# Replacements at a nanobody interface with an NlpC/P60 family protein

An aspartate on a strand, set beside a greasy patch, is the most distinctive feature of this site: it offers a negative charge where most neighbors offer only oily surface. It belongs to a bacterial NlpC/P60 family protein, and the sequence used may be one domain of it. The binder is a nanobody. Structures and outcomes alike are computed, not measured, so every effect on binding is a prediction.

Target sequence: MQAVEGAKVDYKDDFSNVRPGDLLFFGEKKISHVAISLGGKDYIHQSGDVHINSFDPNTQNYNEKNHKKLKAVRRFF

Starting nanobody: QVQLQESGGGLVQAGGSLRLSCAASERNDDILFSGWFRQGPGKEREFAAAITSSGLITYYADSVKGRFTISRDNDKNTVYLQMNSLKPDDTAVYYCAAGRRGYATRVNRPPSMAYWGQGTQVTVSS

This is the structural model for those sequences.
């Protein structure tokens, strides 16, 4: 059985619980986009091209739209 | 400051193999990914391969996919590029590079790299 849901990660505002490989689910009413965590606030995803972005608003690669749409973080062991 | 040092370059016959190494001078938790770029005679530096710091995700340029394998050993702070089925067109200076948290936006673009090695020459003879 694939771990479709995985273990839920309570990422809080500081993202200290988020580990490399955790999946990030973005959307409004429904999930529309998925990314892979690089650990903490950093993530990699497909958005036209392969992008690296951050949830840290003080970085040049902060993506406010994605941050506002983050709905869940899941861990598949 | 992290310093990157390449090794393993040299002269090899077409069809042969080489393994490049890139040793980092110290562990740096701000590095999100590392990779290899190459610059052939009279050409611009181009992307070859990248690997995330966890090792979970790899990327390859189409020109090397299936022939090159990037890997890492985090205990040694070292990234490797195994190059098989080498062709004369693979002749280039190979540069190790790494992207840093807060700055890197692409794994395959030179401006996204915060650290660069000095390069190691690979020459593939026909």

Numbering runs sequentially along each chain. The aspartate is Asp42. Around it on the target's strands lie Ile36, Leu38, Ile44, Val50 and Ile52, while Pro20, Asp49, Gln60 and Asn61 sit in loops. In the starting design, CDR1 and CDR2 cover much of the greasy surface. CDR3 supplies Arg101, which forms a salt bridge with Asp42, and Arg106 and Arg109, which do the same with Asp49.

## 1. Arg101 to Tyr, Val107 to Tyr

Both replacements are in CDR3. Arg101 pairs with the target's Asp42, and Val107 rests against its Ile52. The mutant ranks far lower than the starting design, which remains the running best. The model gives no reliable placement for either tyrosine, so new contacts cannot be read. Loss of the positive charge facing Asp42 is a likely contributor, though the two changes are not separated.

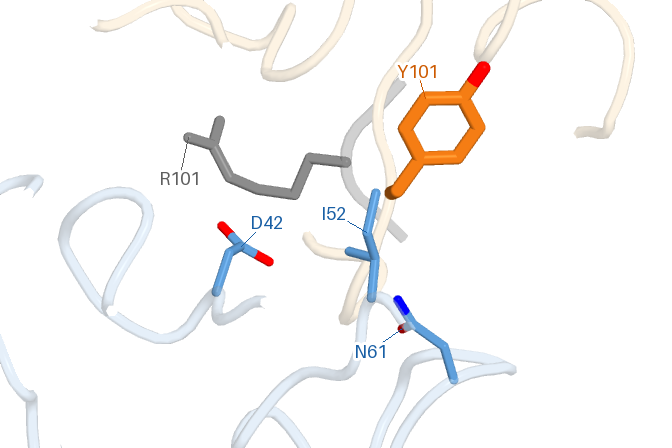
Arg101 to Tyr laid onto the earlier design's pose, with the old side chain gray, the new one orange and target residues Asp42, Ile52 and Asn61 blue. In every panel, a dashed line is a polar contact in that particular model; only those that persist from model to model count as bonds in the text.

## 2. Leu32 to Gln, Arg101 to Gly

Leu32, in CDR1, touches the target's Leu38 and Asp42; Arg101 again supplies the salt bridge to Asp42. This mutant is predicted to bind much more weakly, and the running best stands. Neither new residue has a dependable position. Glycine cannot replace arginine's charge, and glutamine is a polar exchange for a greasy side chain near Leu38; either could plausibly hurt.

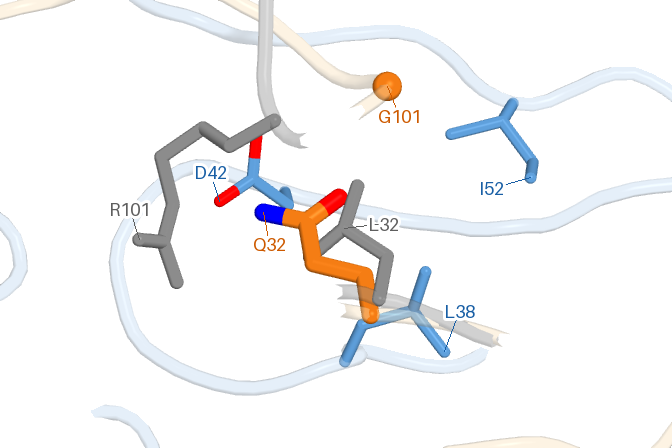
Leu32 to Gln and Arg101 to Gly laid onto the earlier design's pose, with target residues Leu38, Asp42 and Ile52.

## 3. Thr52 to Leu, Leu56 to Phe, Ala104 to Leu, Thr105 to Ile

In CDR2, Thr52 meets the target's Leu38 and Leu56 meets Pro20. In CDR3, the backbone of Ala104 hydrogen-bonds to Asn61, and Thr105 shares a backbone-to-backbone hydrogen bond with Ile52. The mutant comes out behind in the prediction and is not kept. Leu52 still reaches Leu38, and Ile105 keeps its backbone bond while touching Ile52. Phe56, however, loses Pro20, Leu104 only grazes its neighbors, and Arg106 loses its salt bridge with Asp49. That lost charge pairing may matter, but four changes came together.

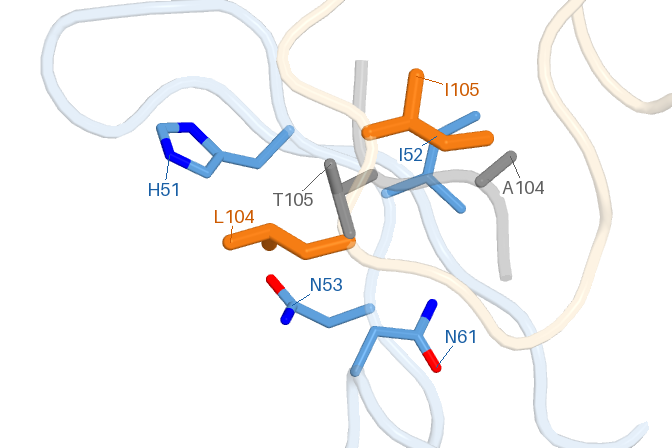
Thr105 to Ile and Ala104 to Leu, with target residues His51, Ile52, Asn53 and Asn61.

## 4. Ser54 to Gly, Ala104 to Asp

Ser54, in CDR2, contacts the target's Pro20, while the Ala104 backbone bonds to Asn61. The pair of replacements is predicted to destabilize the complex severely; the starting design stays in front. No trustworthy contacts emerge for Gly54 or Asp104. One possible reason is that a new negative charge suits a site already holding Asp42 and Asp49 poorly.

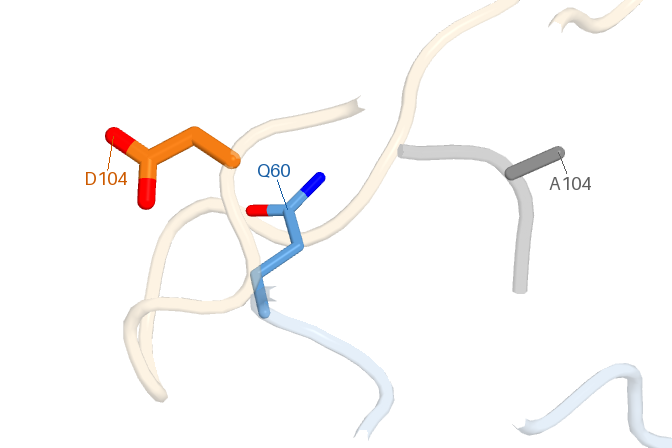
Ala104 to Asp laid onto the earlier design's pose, with target residue Gln60.

## 5. Arg106 to Tyr

This single CDR3 replacement removes an arginine that forms a salt bridge with the target's Asp49 and also touches and hydrogen-bonds to His51. By the score, the mutant is level with the running best, which is retained. Tyr106 still lies against Asp49 and His51, and the binder's Asn108 gains a hydrogen bond to Asp49. These contacts may offset the lost charge pairing.

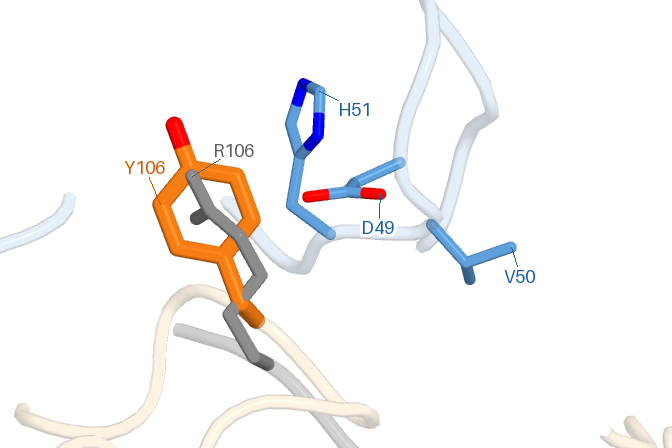
Arg106 to Tyr, with target residues Asp49, Val50 and His51.

## 6. Tyr103 to Thr, Asn108 to Ser

Both positions are in CDR3. Tyr103 has only slight contact with the target's Gln60, and Asn108 has no lasting contact. The mutant ranks higher than the starting design and becomes the running best. Thr103 now sits firmly against Gln60, and Ser108 hydrogen-bonds to Asp49. There are losses too: Tyr59 leaves Ile44, and Arg106 gives up its hydrogen bond to His51. The small polar side chains may suit these polar neighbors better, but their shares cannot be separated.

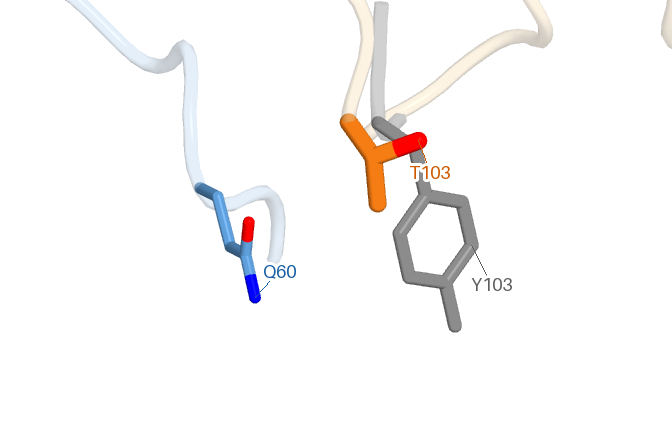
Tyr103 to Thr, with target residue Gln60.

## 7. Leu32 to Ile, Ala104 to Ile, Val107 to Ile, Ser112 to Asp

In the running best, Leu32 touches the target's Leu38, Asp42 and Ile52. The Ala104 backbone bonds to Asn61; Val107 pairs backbone to backbone with Val50 and touches Val50 and Ile52; Ser112 makes no steady contact. The new mutant is superior by the score and is carried forward. Ile32 and Ile107 keep the earlier contacts, and Asp112 adds none. Ile104 keeps its backbone bond and gains Ile52, while Tyr59 regains Ile44 and Thr105 meets His51. Extra greasy contact at 104 is a reasonable explanation, not an isolated one.

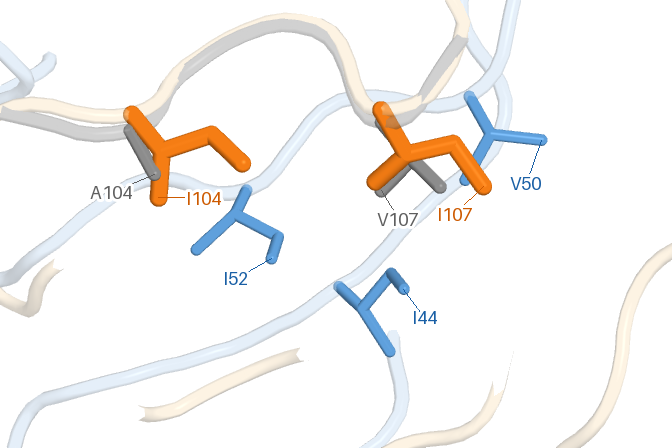
Val107 to Ile and Ala104 to Ile, with target residues Ile44, Val50 and Ile52.

## 8. Leu56 to Ile, Tyr59 to Phe

These CDR2 residues touch the target's Pro20 (Leu56) and its Ile44 and Val50 (Tyr59). The mutant ranks lower, leaving the running best in place. Both new side chains keep those contacts, and Gly102 even gains a backbone-to-backbone hydrogen bond with Asn61. The contacts therefore do not explain the drop. Phenylalanine lacks tyrosine's hydroxyl, but no listed contact shows that this is the cause.

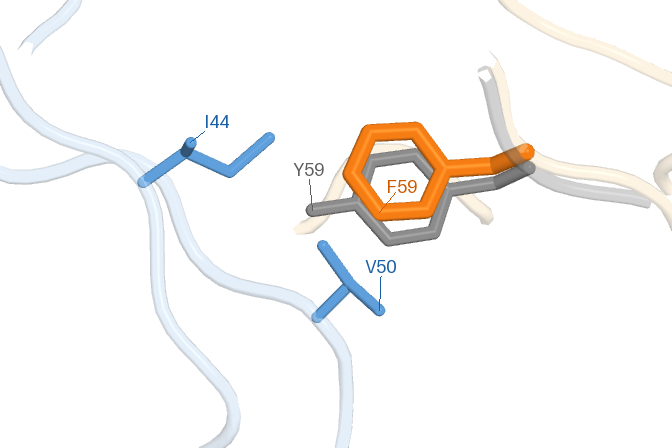
Tyr59 to Phe, with target residues Ile44 and Val50.

## 9. Thr103 to Tyr, Thr105 to Ile, Arg109 to Gly, Pro111 to Gly

All four lie in CDR3. Thr103 touches the target's Gln60; Thr105 touches His51 and bonds through its backbone to Ile52; Arg109 is only marginally in contact with Asp49; Pro111 touches nothing steadily. Together the replacements are predicted to weaken binding, and they are dropped. Tyr103 and Ile105 preserve the earlier contacts, whereas Gly109 has none. Removing a positive charge near Asp49 may contribute, though the grouping leaves this open.

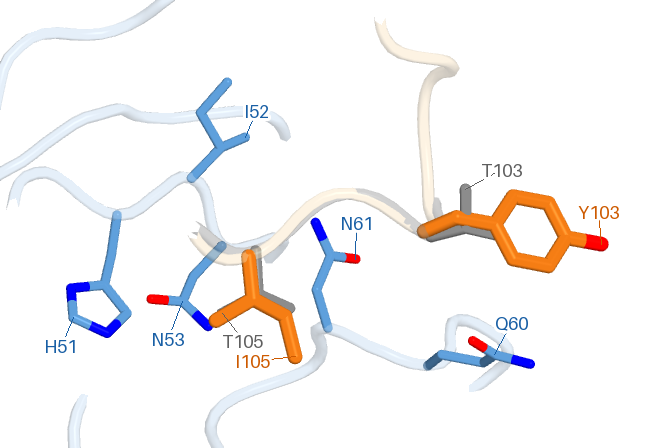
Thr105 to Ile and Thr103 to Tyr, with target residues His51, Ile52, Asn53, Gln60 and Asn61.

## 10. Ile32 to Glu, Tyr59 to Ala

Ile32 lies against the target's Leu38, Asp42 and Ile52, and Tyr59 covers Ile44 and Val50. This mutant falls far behind in the prediction; the running best is unchanged. Glu32 stays near Leu38 and Asp42 but loses Ile52, and Ala59 has no steady contact, although Ile57 picks up Ile44. Glutamate brings a negative charge close to Asp42, so repulsion probably adds to the lost aromatic surface.

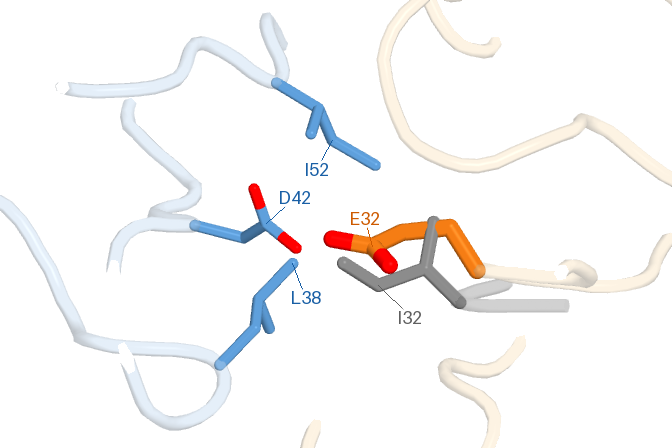
Ile32 to Glu, with target residues Leu38, Asp42 and Ile52.

## 11. Arg106 to Asn, Ile107 to Leu

Arg106 touches the target's Asp49 and His51. Ile107 bonds backbone to backbone with Val50 and touches Val50 and Ile52. The mutant is far inferior by the score and is discarded. Asn106 hydrogen-bonds to Asp49 but loses His51; Leu107 keeps Val50 but loses Ile52. Elsewhere, Ile32 drops Leu38 and Asp42, and Thr105 drops His51. This broad loss of contact fits the result, without showing which replacement drives it.

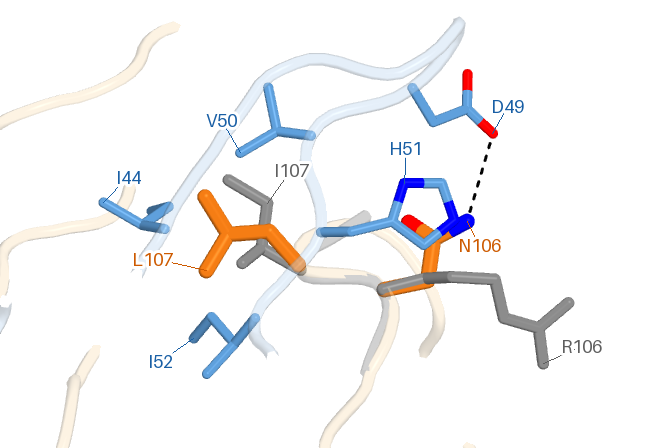
Ile107 to Leu and Arg106 to Asn, with target residues Ile44, Asp49, Val50, His51 and Ile52.

## 12. Ser54 to Leu

Ser54 touches the target's Pro20 from CDR2, and here it changes alone. The mutant is predicted to bind more weakly, so serine stays. Leu54 still touches Pro20, and Gly102 gains a backbone-to-backbone hydrogen bond with Asn61. Nothing in these contacts accounts for the decline; the larger side chain may simply fit less well.

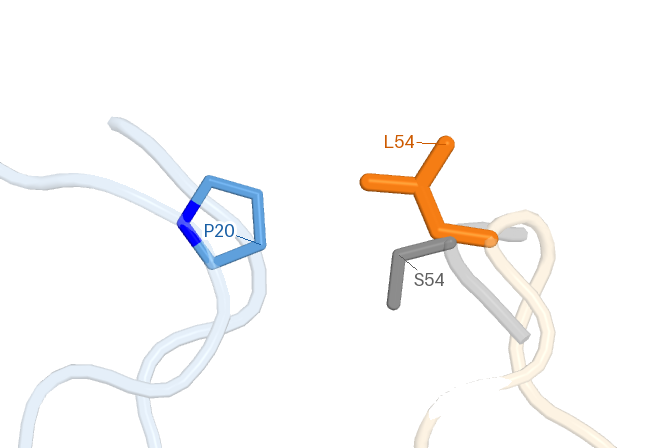
Ser54 to Leu, with target residue Pro20.

## 13. Gly102 to Phe

Gly102, in CDR3, has no side chain and forms a backbone-to-backbone hydrogen bond with the target's Gln60. Replacing it alone sends the mutant far down the ranking, and glycine is retained. The model finds no credible placement for Phe102. A bulky side chain probably crowds a spot where the backbone lies close to the target.

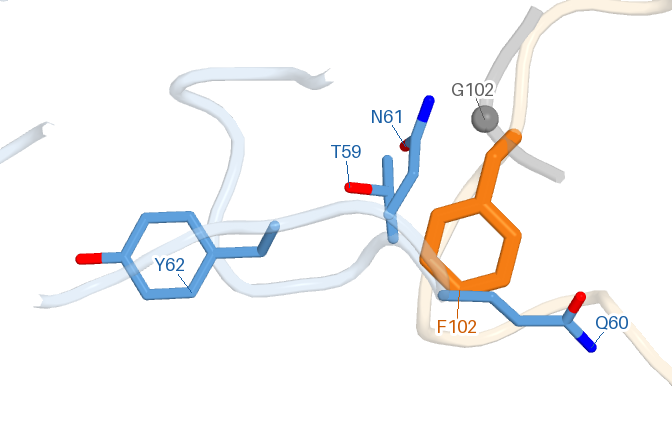
Gly102 to Phe laid onto the earlier design's pose, with target residues Thr59, Gln60, Asn61 and Tyr62.

## 14. Tyr59 to Phe, Gly102 to Lys

Tyr59 touches the target's Ile44 and Val50, and Gly102 holds its backbone bond to Gln60. The mutant is predicted to destabilize the complex greatly, and the running best persists. Phe59 keeps both contacts; Lys102 keeps the backbone bond and adds Thr59. The contacts alone do not explain the fall, though side-chain bulk at 102 is again a plausible cost.

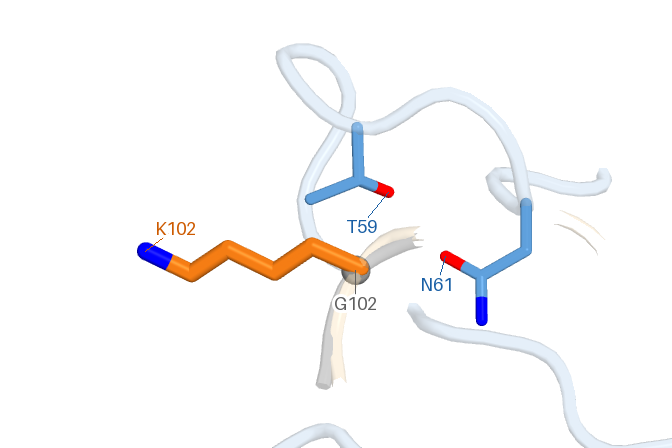
Gly102 to Lys, with target residues Thr59 and Asn61.

## 15. Ser54 to Asn, Thr105 to Trp

Ser54 touches the target's Pro20; Thr105 touches His51 and bonds through its backbone to Ile52. The mutant ranks far lower and is not adopted. Asn54 has only faint contact with Pro20 and Leu38. Trp105 keeps its earlier contacts and adds Gln60 and Asn61, while Gly102 gains a backbone bond with Asn61. More contact does not mean a better prediction here; tryptophan's size may carry a cost that the contacts do not show.

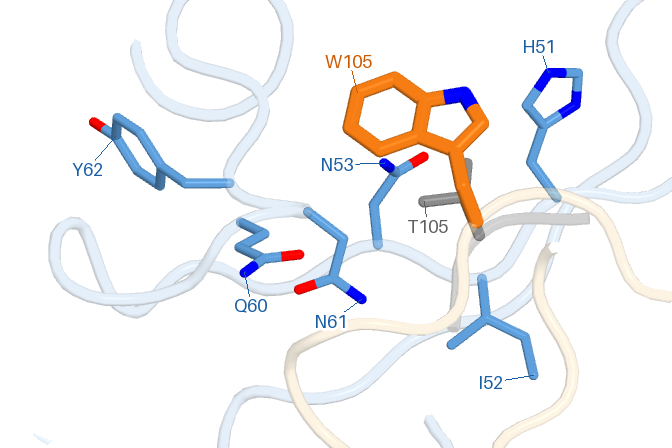
Thr105 to Trp, with target residues His51, Ile52, Asn53, Gln60, Asn61 and Tyr62.

## 16. Phe33 to Ile

Phe33, in CDR1, rests against the target's Ile52 and is the only residue changed. The mutant comes out ahead in the prediction and becomes the running best. Ile33 keeps the contact with Ile52, and Gly102 gains a backbone-to-backbone hydrogen bond with Asn61. That same gain accompanies lower-ranked mutants, so it cannot be the whole explanation. A smaller aliphatic side chain may fit better beside Ile52.

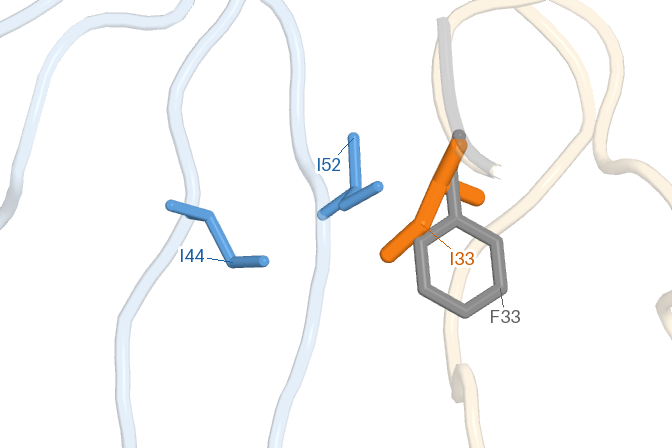
Phe33 to Ile, with target residues Ile44 and Ile52.

## The final design

The last mutant is the best overall and ranks far above the starting design in the prediction.

Final nanobody: QVQLQESGGGLVQAGGSLRLSCAASERNDDIIISGWFRQGPGKEREFAAAITSSGLITYYADSVKGRFTISRDNDKNTVYLQMNSLKPDDTAVYYCAAGRRGTITRISRPPDMAYWGQGTQVTVSS

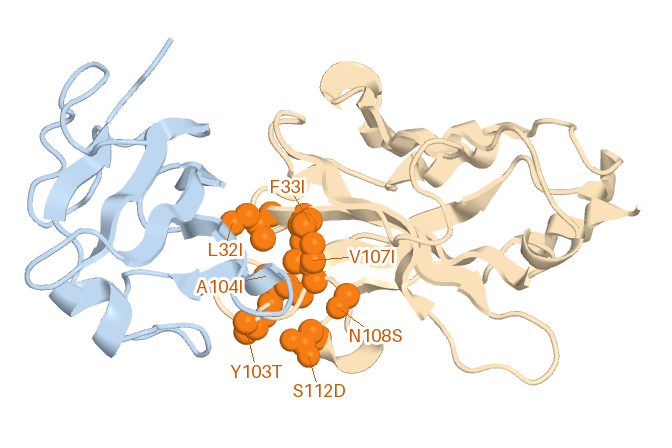
The whole final complex, with the target pale blue, the binder pale orange and the side chains that differ from the start shown as orange spheres.

## What this target wants from a binder

The predictions favor a positive charge facing Asp42, supplied by Arg101; both mutants lacking it fall far behind, though each carries a second change. Near Asp49, Arg106 and Tyr106 score alike, so arginine is not essential there. Arg109 is worth keeping, on weaker, grouped evidence.

The greasy strands favor isoleucine at 32, 33, 104 and 107, but only the gain at 33 is isolated. Tyr59 is best kept: phenylalanine and alanine appear only in lower-ranked mutants, always with another change.

Gly102 should stay bare, since phenylalanine alone is very costly. Small Ser54 is preferred to leucine, and threonine suits 103 and 105, with less certainty because the alternatives came in groups. At 52 and 56, the original threonine and leucine remain the safer choices for the same reason.

What to avoid is added negative charge near Asp42, bulk at 102, and the assumption that more contacts mean tighter predicted binding.